# Shaping a nanobody against a DUF6318 protein

The target, a DUF6318 domain-containing protein from an unclassified Phycicoccus, possibly just one domain of it: MAVPPAASKKTPEGAEAFARFYTESMDAAMVAGSSAEITALSLRSCNACTRLIKVVDERAAKGQHQEKRSFTLGASQLDPSSSNTRPIVEVLVTNAGGRIVDQEGVTVSKLGEERLNFRHTLAWRDGWRVEKSELIR

The starting nanobody (VHH): QVQLVESGGGLVQAGGSLRLSCAASGSISDDMTMGWYRQAPGKERELVAAIYRGSGNTYYADSVKGRFTISRDNAKNTVYLQMNSLKPEDTAVYYCAANDFARLMTYWGQGTQVTVSS

Folding the sequences together gives this model.
């Protein structure tokens, strides 16, 4: 997926749009079995991002992937502790869950429905990148 | 992949103290947030306190600030909740939770009952 123009602006609104796009890109990566996009949008200093990339890559190496998109994005907002140089965006997600399947469509594991609150700390590196990500409930 | 075992709940008089422990095993990482939630009968489960395993940063619900302290022992993969100045309103089942960003999952313990009598 290409970064939307709104998410490419160095503004609070651009930061929020980017965080939402990154969150959708996480769901897309799980389905596609490809970490290329989330890798490009993440700083190497983001340990959580690196571990998510590893999960996607390890599943892909086994011929596995998430069967269907499962995120429904709810509200998002800038955290009060945000600054212009390090925006922090919370994104609420309902994750419908579903199946992890192999190349033949056989279920290898299941995920239940869950509400997720992602907290993304962003940095500007000629475009937004994720510096830190956390899952808070 | 992550198992959480709570301990330390029980019956205590108002003004008393309890210390909850949550031992985690399995695939534990430094970027997980661990915390305590509680649920009283007829009410929604609510966040009480949380701690990032790596940085040690903490969060507290307003209703417990100054009375409860969350802490960690990463060598033992254990998180503690020190509960002081307990009130009847603190009566609930307390659940340990671990949030795994990489797997997009929250792991829950089975809960431990805390009952605060007048």
């Amino acid at each position: 997926m290409a970064v939307p123009p709104a998410a490419s602006k160095k503004t609070p609104e651009g930061a929020e749009a980017f965080a939402r796009f990154y969150t959708e890109s996480m769901d897309a990566a799980m389905v596609a079995g490809s970490s290329a996009e989330i890798t490009a949008l993440s700083l190497r200093s983001c340990n959580a991002c690196t571990r998510l990339i590893k999960v996607v890559d390890e599943r892909a190496a086994k011929g596995q992937h998430q069967e269907k998109r499962s995120f429904t994005l709810g509200a998002s907002q800038l955290d009060p502790s945000s600054s212009n140089t390090r925006p922090i965006v919370e994104v609420l997600v309902t994750n419908a869950g579903g199946r992890i399947v192999d190349q033949e469509g056989v279920t290898v594991s299941k995920l239940g429905e869950e509400r997720l609150n992602f907290r993304h700390t962003l940095a500007w590196r000629d475009g937004w990148r994720v510096e830190k990500s956390e899952l808070i409930r | 992949q992550v198992q959480l075992v709570e301990s330390g709940g029980g019956l205590v008089q108002a003004g008393g103290s309890l210390r909850l422990s949550c031992a985690a095993s399995g695939s534990i990482s430094d970027d997980m947030t661990m915390g305590w939630y509680r649920q009283a009968p007829g009410k929604e489960r609510e966040l009480v306190a949380a701690i990032y395993r790596g940085s040690g940063n903490t969060y507290y619900a307003d209703s417990v600030k100054g009375r409860f302290t969350i802490s960690r022992d990463n060598a033992k993969n254990t998180v503690y909740l020190q509960m002081n100045s307990l009130k009847p309103e603190d009566t609930a089942v307390y659940y340990c939770a671990a949030n795994d960003f990489a797997r997009l999952m929250t792991y829950w313990g089975q809960g431990t009952q805390v009952t605060v009598s007048s």

The site spans helices and strands. The binder's CDR3 loop sets Phe101 and Leu104 against a largely hydrophobic patch that includes target Met26, Met30, Leu52, Phe71 and Phe118. Nearby, binder Ser29, Asp31 and Asp100 meet target Arg51, while binder Tyr52, Asn99 and Thr106 reach the strands.

Every structure and binding effect here is inferred by computation, not observed. Numbering is sequential along each chain, with no antibody scheme. Each candidate makes substitutions in the reference, the best binder so far, and is compared with it.

## 1. Positions 101, 104 and 106

How would you describe the impact of histidine in place of Phe101, glutamine in place of Leu104 and leucine in place of Thr106?

Strongly negative, most likely, and no reliable complex emerges. Two hydrophobic side chains facing target Phe118 become polar, and leucine lacks the hydroxyl that threonine offers target Glu114. Any of these could contribute.

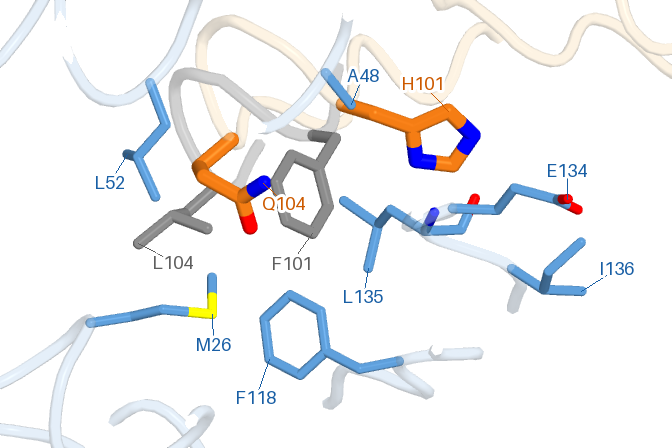
Histidine 101 and glutamine 104, overlaid on the earlier pose near target Met26, Leu52 and Phe118, with old side chains gray, new ones orange and target residues blue. Throughout, dashed lines are the polar contacts of just the one model drawn; a bond that most other predictions lack is treated as absent in the text.

## 2. Position 100

Does leucine in place of Asp100 gain or lose affinity for the target?

It is predicted to lose a great deal, leaving the pose uncertain. Asp100 forms a salt bridge with target Arg51, which uncharged leucine cannot do. This lone substitution suggests that the pairing helps anchor CDR3.

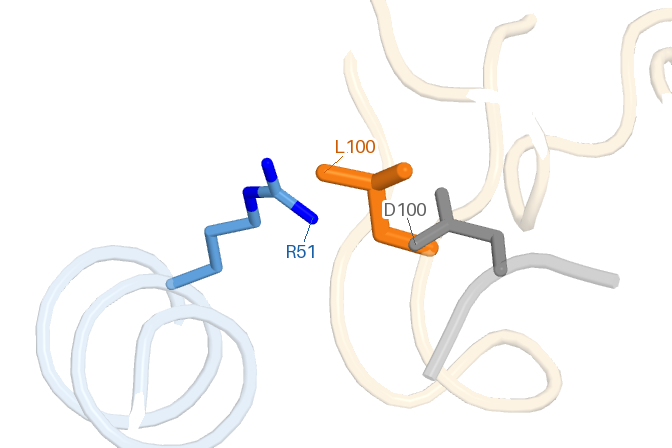
Leucine in place of Asp100, with target Arg51.

## 3. Positions 29, 104 and 106

Would aspartate in place of Ser29, valine in place of Leu104 and alanine in place of Thr106 likely compromise the binder's hold?

Yes, probably severely, and the model cannot settle on a pose. Aspartate might seem to suit target Arg51, but Ser29 already hydrogen-bonds there. Meanwhile valine has less reach toward target Phe71, and alanine cannot make a side-chain hydrogen bond to target Glu114.

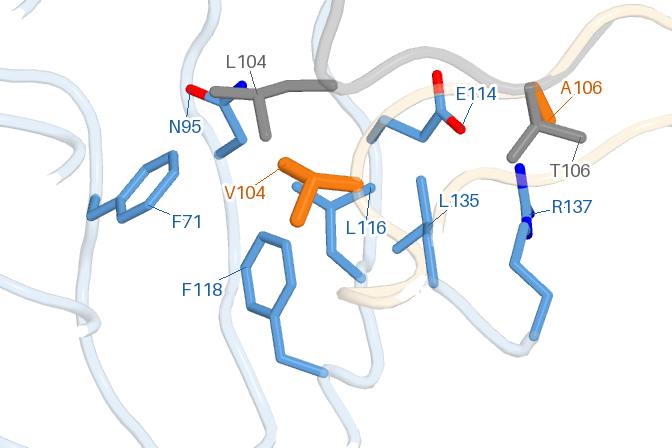
Valine 104 and alanine 106, overlaid on the earlier pose near target Phe71, Glu114 and Phe118.

## 4. Position 104

What impact would you expect from proline in place of Leu104?

A very negative one, most likely, with no dependable binding mode. Leucine rests against target Met30, Phe71 and Phe118. Proline is shorter and restricts the backbone, so it may both underfill the patch and distort the loop.

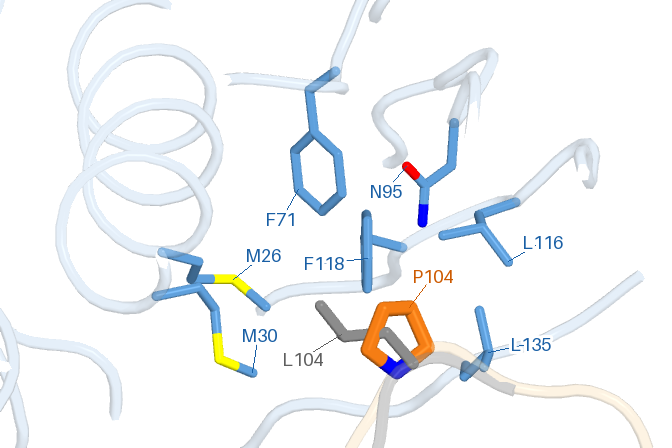
Proline 104, overlaid on the earlier pose near target Met30, Phe71 and Phe118.

## 5. Positions 29, 52 and 105

Is affinity gained or lost with arginine in place of Ser29, phenylalanine in place of Tyr52 and leucine in place of Met105?

The prediction is a heavy loss and an unresolved pose. Arginine swaps a hydrogen-bond partner of target Arg51 for a like charge, a plausible cause. The other substitutions look milder, since Tyr52 lies against target Glu134 and Met105 only grazes the target, but neither can be cleared.

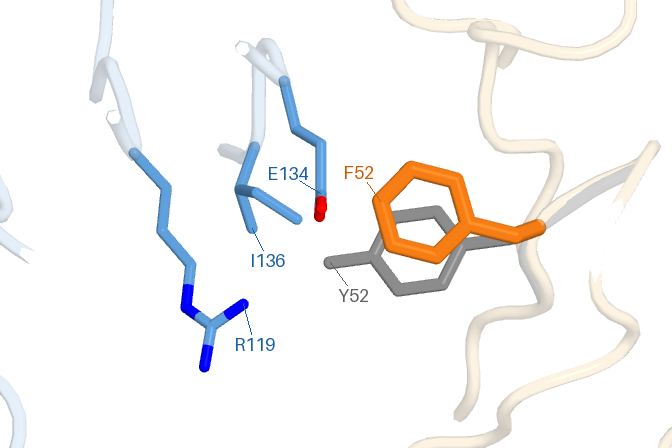
Phenylalanine 52, overlaid on the earlier pose near target Arg119, Glu134 and Ile136.

## 6. Position 104

Would tyrosine in place of Leu104 likely weaken the hold on the target?

Unlikely; the hold would probably tighten, and this candidate becomes the reference. Tyrosine keeps leucine's contacts with target Met30, Phe71 and Phe118, extends to Met26 and Leu52, and hydrogen-bonds to the Met26 backbone. A ring with a polar tip seems to fit well enough to outweigh a lost hydrogen bond between binder Tyr37 and the target Arg137 backbone.

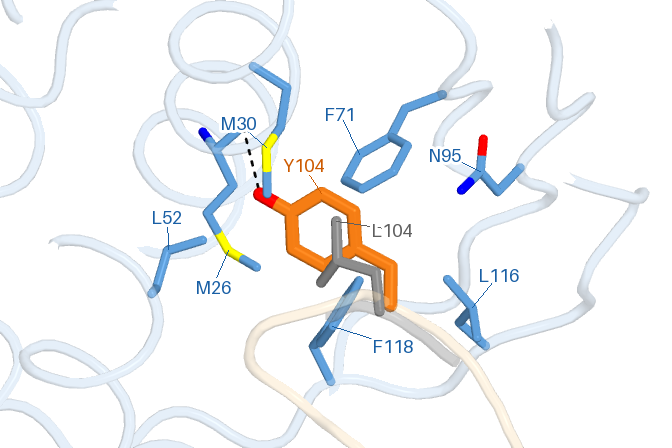
Tyrosine in place of Leu104, among target Met26, Met30, Leu52, Phe71 and Phe118.

## 7. Positions 52, 101 and 102

How would you describe the effect of asparagine in place of Tyr52, isoleucine in place of Phe101 and glycine in place of Ala102?

Sharply negative, most likely, with no convincing pose. All three shrink side chains that touch the target. Isoleucine may not span the space Phe101 fills among target Met26, Leu52 and Phe118, and glycine removes the methyl group lying against target Arg51 and Leu52.

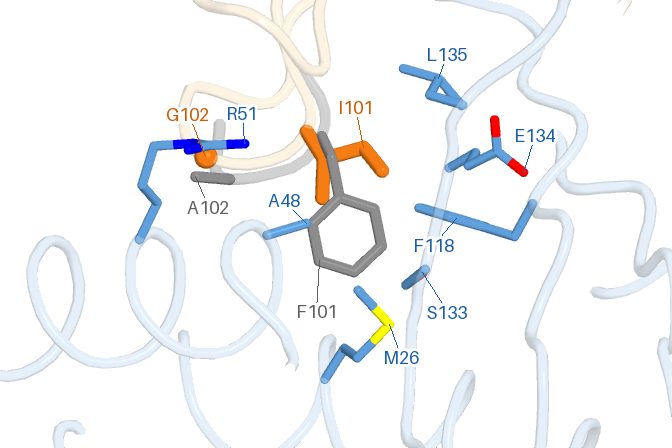
Isoleucine 101 and glycine 102, with target Met26, Arg51 and Phe118.

## 8. Positions 99, 103 and 106

Does the binder gain or lose affinity with leucine in place of Asn99, tyrosine in place of Arg103 and lysine in place of Thr106?

It gains a great deal of predicted affinity, and all three enter the reference. Leu99 gives up a hydrogen bond to the target Leu135 backbone but lies along Leu135, Ile136 and Arg137. Tyr103 still touches target Val55 while removing a positive charge near target Arg51.

Where threonine had come to merely brush target Glu114, Lys106 rests against it and hydrogen-bonds to the target Arg115 backbone. Binder Tyr52 also reaches target Arg119. Better packing and less repulsion may both help, but the credit is shared.

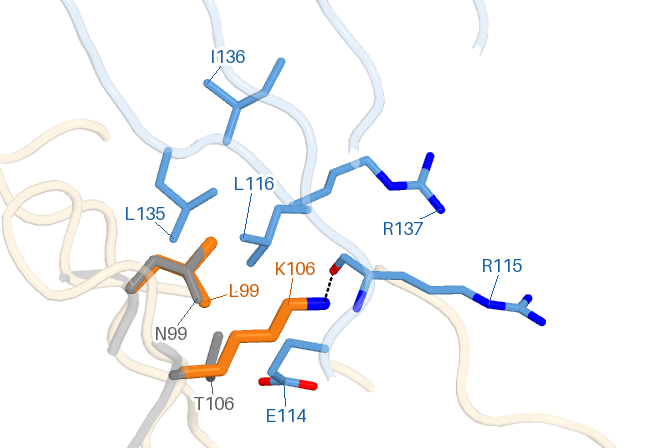
Leucine 99 and lysine 106, with target Glu114, Arg115 and Leu135 to Arg137.

## 9. Positions 52, 99 and 104

Would phenylalanine in place of Tyr52, valine in place of Leu99 and isoleucine in place of Tyr104 likely compromise binding?

Yes, probably by a wide margin. Ile104 loses target Met26, hydrogen bond included, and target Leu52. Val99 no longer reaches target Ile136, and Phe52 trades target Arg119 for Glu134. The smaller side chains appear to leave the surface underfilled.

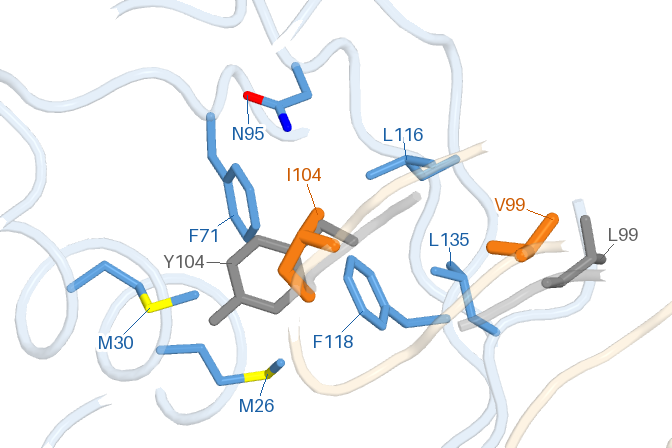
Isoleucine 104 and valine 99, with target Met26, Phe71, Phe118 and Leu135.

## 10. Positions 32, 100 and 105

What is the impact of tryptophan in place of Met32, glutamine in place of Asp100 and tryptophan in place of Met105?

Very negative, most likely, and the binder finds no clear placement. Glutamine is polar but cannot keep the salt bridge to target Arg51, echoing candidate 2. Both methionines hardly meet the target, and bulky rings there could also disturb the loops.

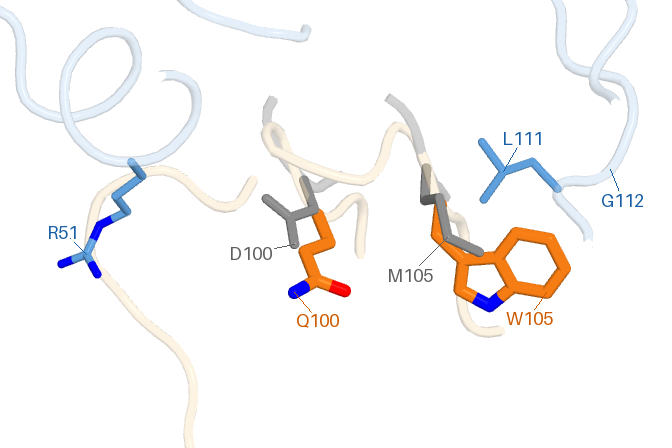
Glutamine 100 and tryptophan 105, with target Arg51, Leu111 and Gly112.

## 11. Positions 31, 52 and 103

Does affinity rise or fall with glutamine in place of Asp31, histidine in place of Tyr52 and tryptophan in place of Tyr103?

It is predicted to fall. Gln31 exchanges the salt bridge with target Arg51 for a hydrogen bond to the target Ala48 backbone, and His52 leaves target Arg119 and Ile136 for Glu134. Trp103 adds target Arg59, and new contacts appear elsewhere, including a salt bridge from binder Glu44 to target Arg115. These apparently fail to make up the loss.

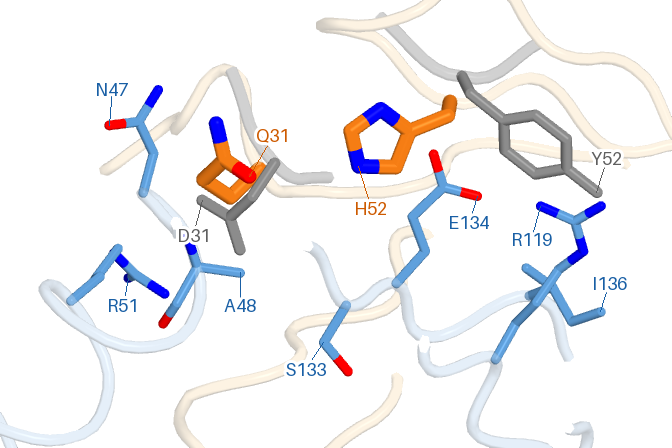
Glutamine 31 and histidine 52, with target Ala48, Arg51, Arg119 and Glu134.

## 12. Position 105

Would lysine in place of Met105 likely loosen the binder's grip?

Yes, it probably would. Methionine just skims target Leu135, and lysine makes no lasting contact. Binder Tyr52 loses target Arg119 while binder Phe101 gains target Leu135. These small shifts do not clearly explain the result.

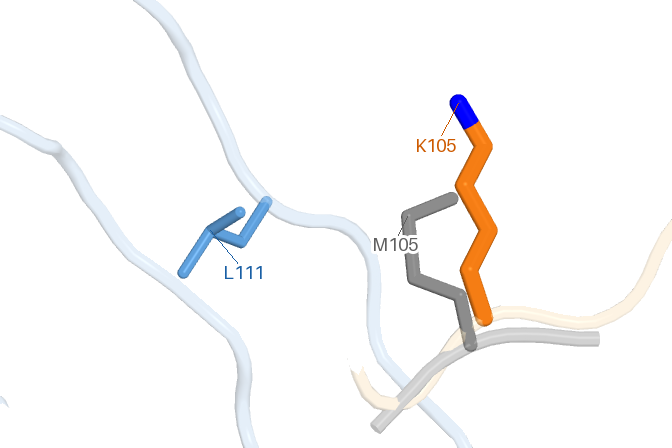
Lysine in place of Met105, with target Leu111.

## 13. Positions 31, 99 and 104

How would you describe the impact of isoleucine in place of Asp31, glutamate in place of Leu99 and tryptophan in place of Tyr104?

Strongly negative, most likely, with no trustworthy pose. Isoleucine cannot form a salt bridge with target Arg51, glutamate brings charge to target Leu135 and Ile136, and tryptophan may be too broad for tyrosine's niche. Their separate costs are unknown.

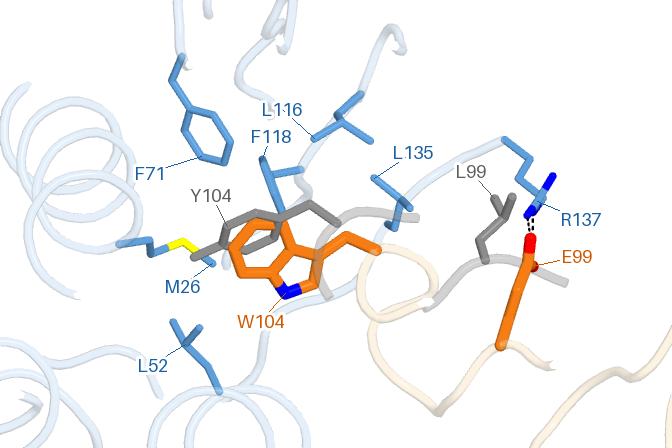
Tryptophan 104 and glutamate 99, with target Met26, Phe118, Leu135 and Arg137.

## 14. Position 102

Does lysine in place of Ala102 gain or lose affinity?

A large loss is predicted, and the pose becomes uncertain. Alanine sits right against target Arg51, so a long, positive side chain probably brings both crowding and repulsion.

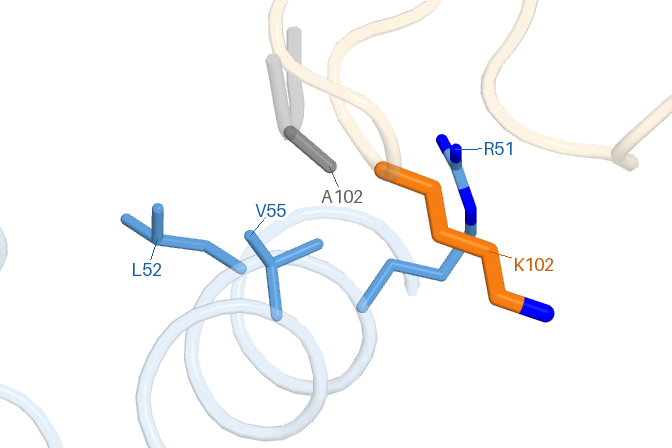
Lysine 102, overlaid on the earlier pose near target Arg51, Leu52 and Val55.

## 15. Positions 29, 31 and 103

Would asparagine in place of Ser29, tyrosine in place of Asp31 and isoleucine in place of Tyr103 likely compromise the hold?

Yes, probably greatly. Asn29 loses serine's grip on target Arg51, and Tyr31 offers that residue a hydrogen bond instead of a salt bridge. Ile103 still touches target Val55. Among other shifts, binder Tyr104 loses its hydrogen bond to target Met26. Weaker pairing with Arg51 is a plausible contributor.

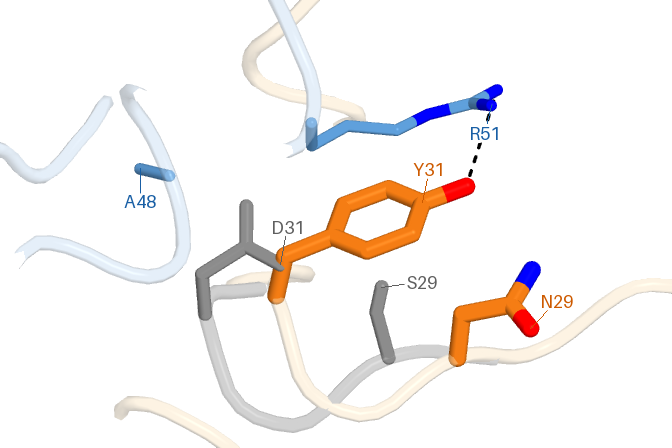
Tyrosine 31 and asparagine 29, with target Ala48 and Arg51.

## 16. Positions 99, 100 and 102

What impact would you expect from isoleucine in place of Leu99, glutamate in place of Asp100 and aspartate in place of Ala102?

A severely negative one, most likely, with no settled pose, despite the added negative charge near target Arg51. Geometry may be the problem: glutamate lengthens the salt-bridging side chain, aspartate is bulkier than alanine, and isoleucine alters the shape presented to target Leu135 and Ile136.

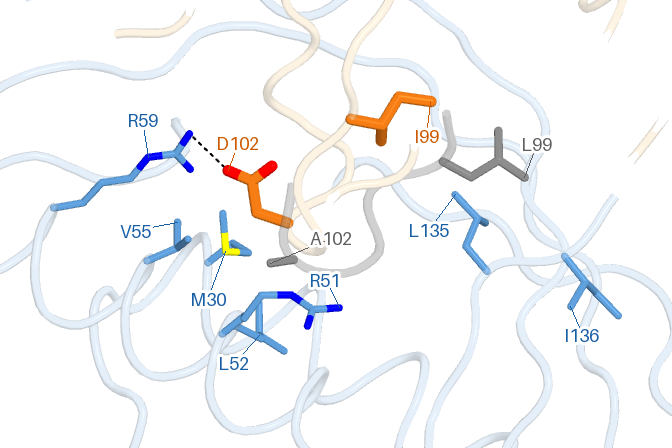
Aspartate 102 and isoleucine 99, with target Arg51, Leu52, Leu135 and Ile136.

## 17. Positions 53, 57 and 105

Is affinity gained or lost with isoleucine in place of Arg53, arginine in place of Asn57 and lysine in place of Met105?

It is predicted to be gained, and all three join the reference. Unlike asparagine, Arg57 in CDR2 engages the target, forming a salt bridge with Glu134 and lying against Arg119 despite their like charges. Binder Tyr52 loses its own contact with Arg119, and binder Lys106 gains a backbone hydrogen bond to target Glu114.

Position 53 stays off the target, and Lys105 only grazes it. Since lysine alone does worse in candidate 12, the new salt bridge is an appealing explanation, though no candidate isolates it.

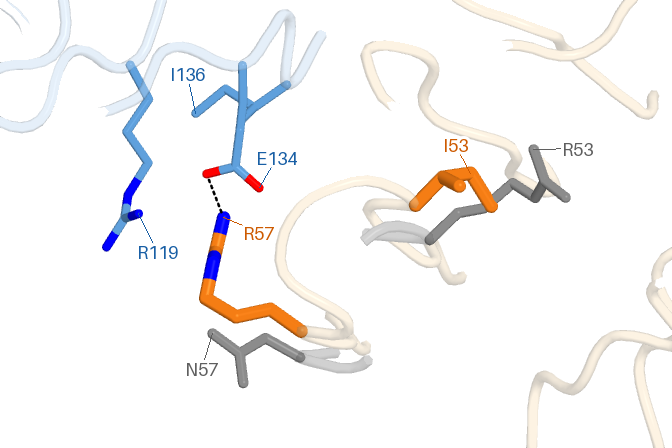
Arginine 57 and isoleucine 53, with target Arg119, Glu134 and Ile136.

## What this target wants

Candidate 17 is the best overall, with a confidently modelled interface and far better predicted binding than the start. It carries Ile53, Arg57, Leu99, Tyr103, Tyr104, Lys105 and Lys106.

Its sequence: QVQLVESGGGLVQAGGSLRLSCAASGSISDDMTMGWYRQAPGKERELVAAIYIGSGRTYYADSVKGRFTISRDNAKNTVYLQMNSLKPEDTAVYYCAALDFAYYKKYWGQGTQVTVSS

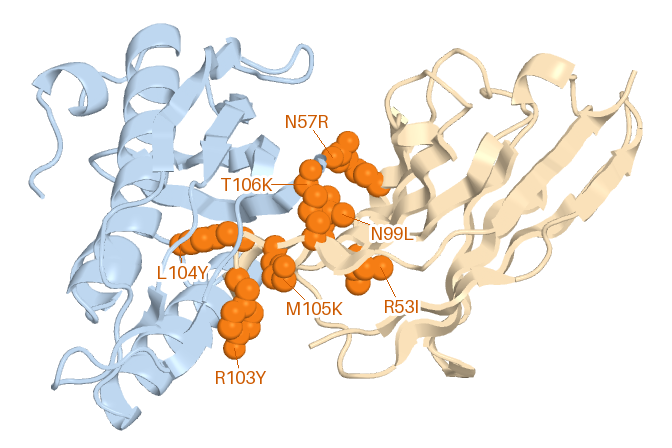
The final complex, with the target pale blue, the binder pale orange and side chains that differ from the start as orange spheres.

The predictions favor binder Phe101 and Tyr104 in the hydrophobic patch, with the tyrosine also bonding to the target Met26 backbone. Around target Arg51 they favor short side chains: aspartates at 31 and 100, serine at 29 and alanine at 102.

Along the strands they favor binder Leu99 against target Leu135 to Arg137, Lys106 beside target Glu114, and Tyr52 and Arg57 near target Glu134. Binder Tyr103 supplies a neutral contact with target Val55. The evidence is firmest at positions 100, 102 and 104, which are changed singly; the other preferences rest on combined substitutions.

The predictions argue against placing positive charge beside target Arg51, removing its acidic partners, enlarging binder Ala102, putting proline at 104, or shrinking the side chains that fill the hydrophobic patch.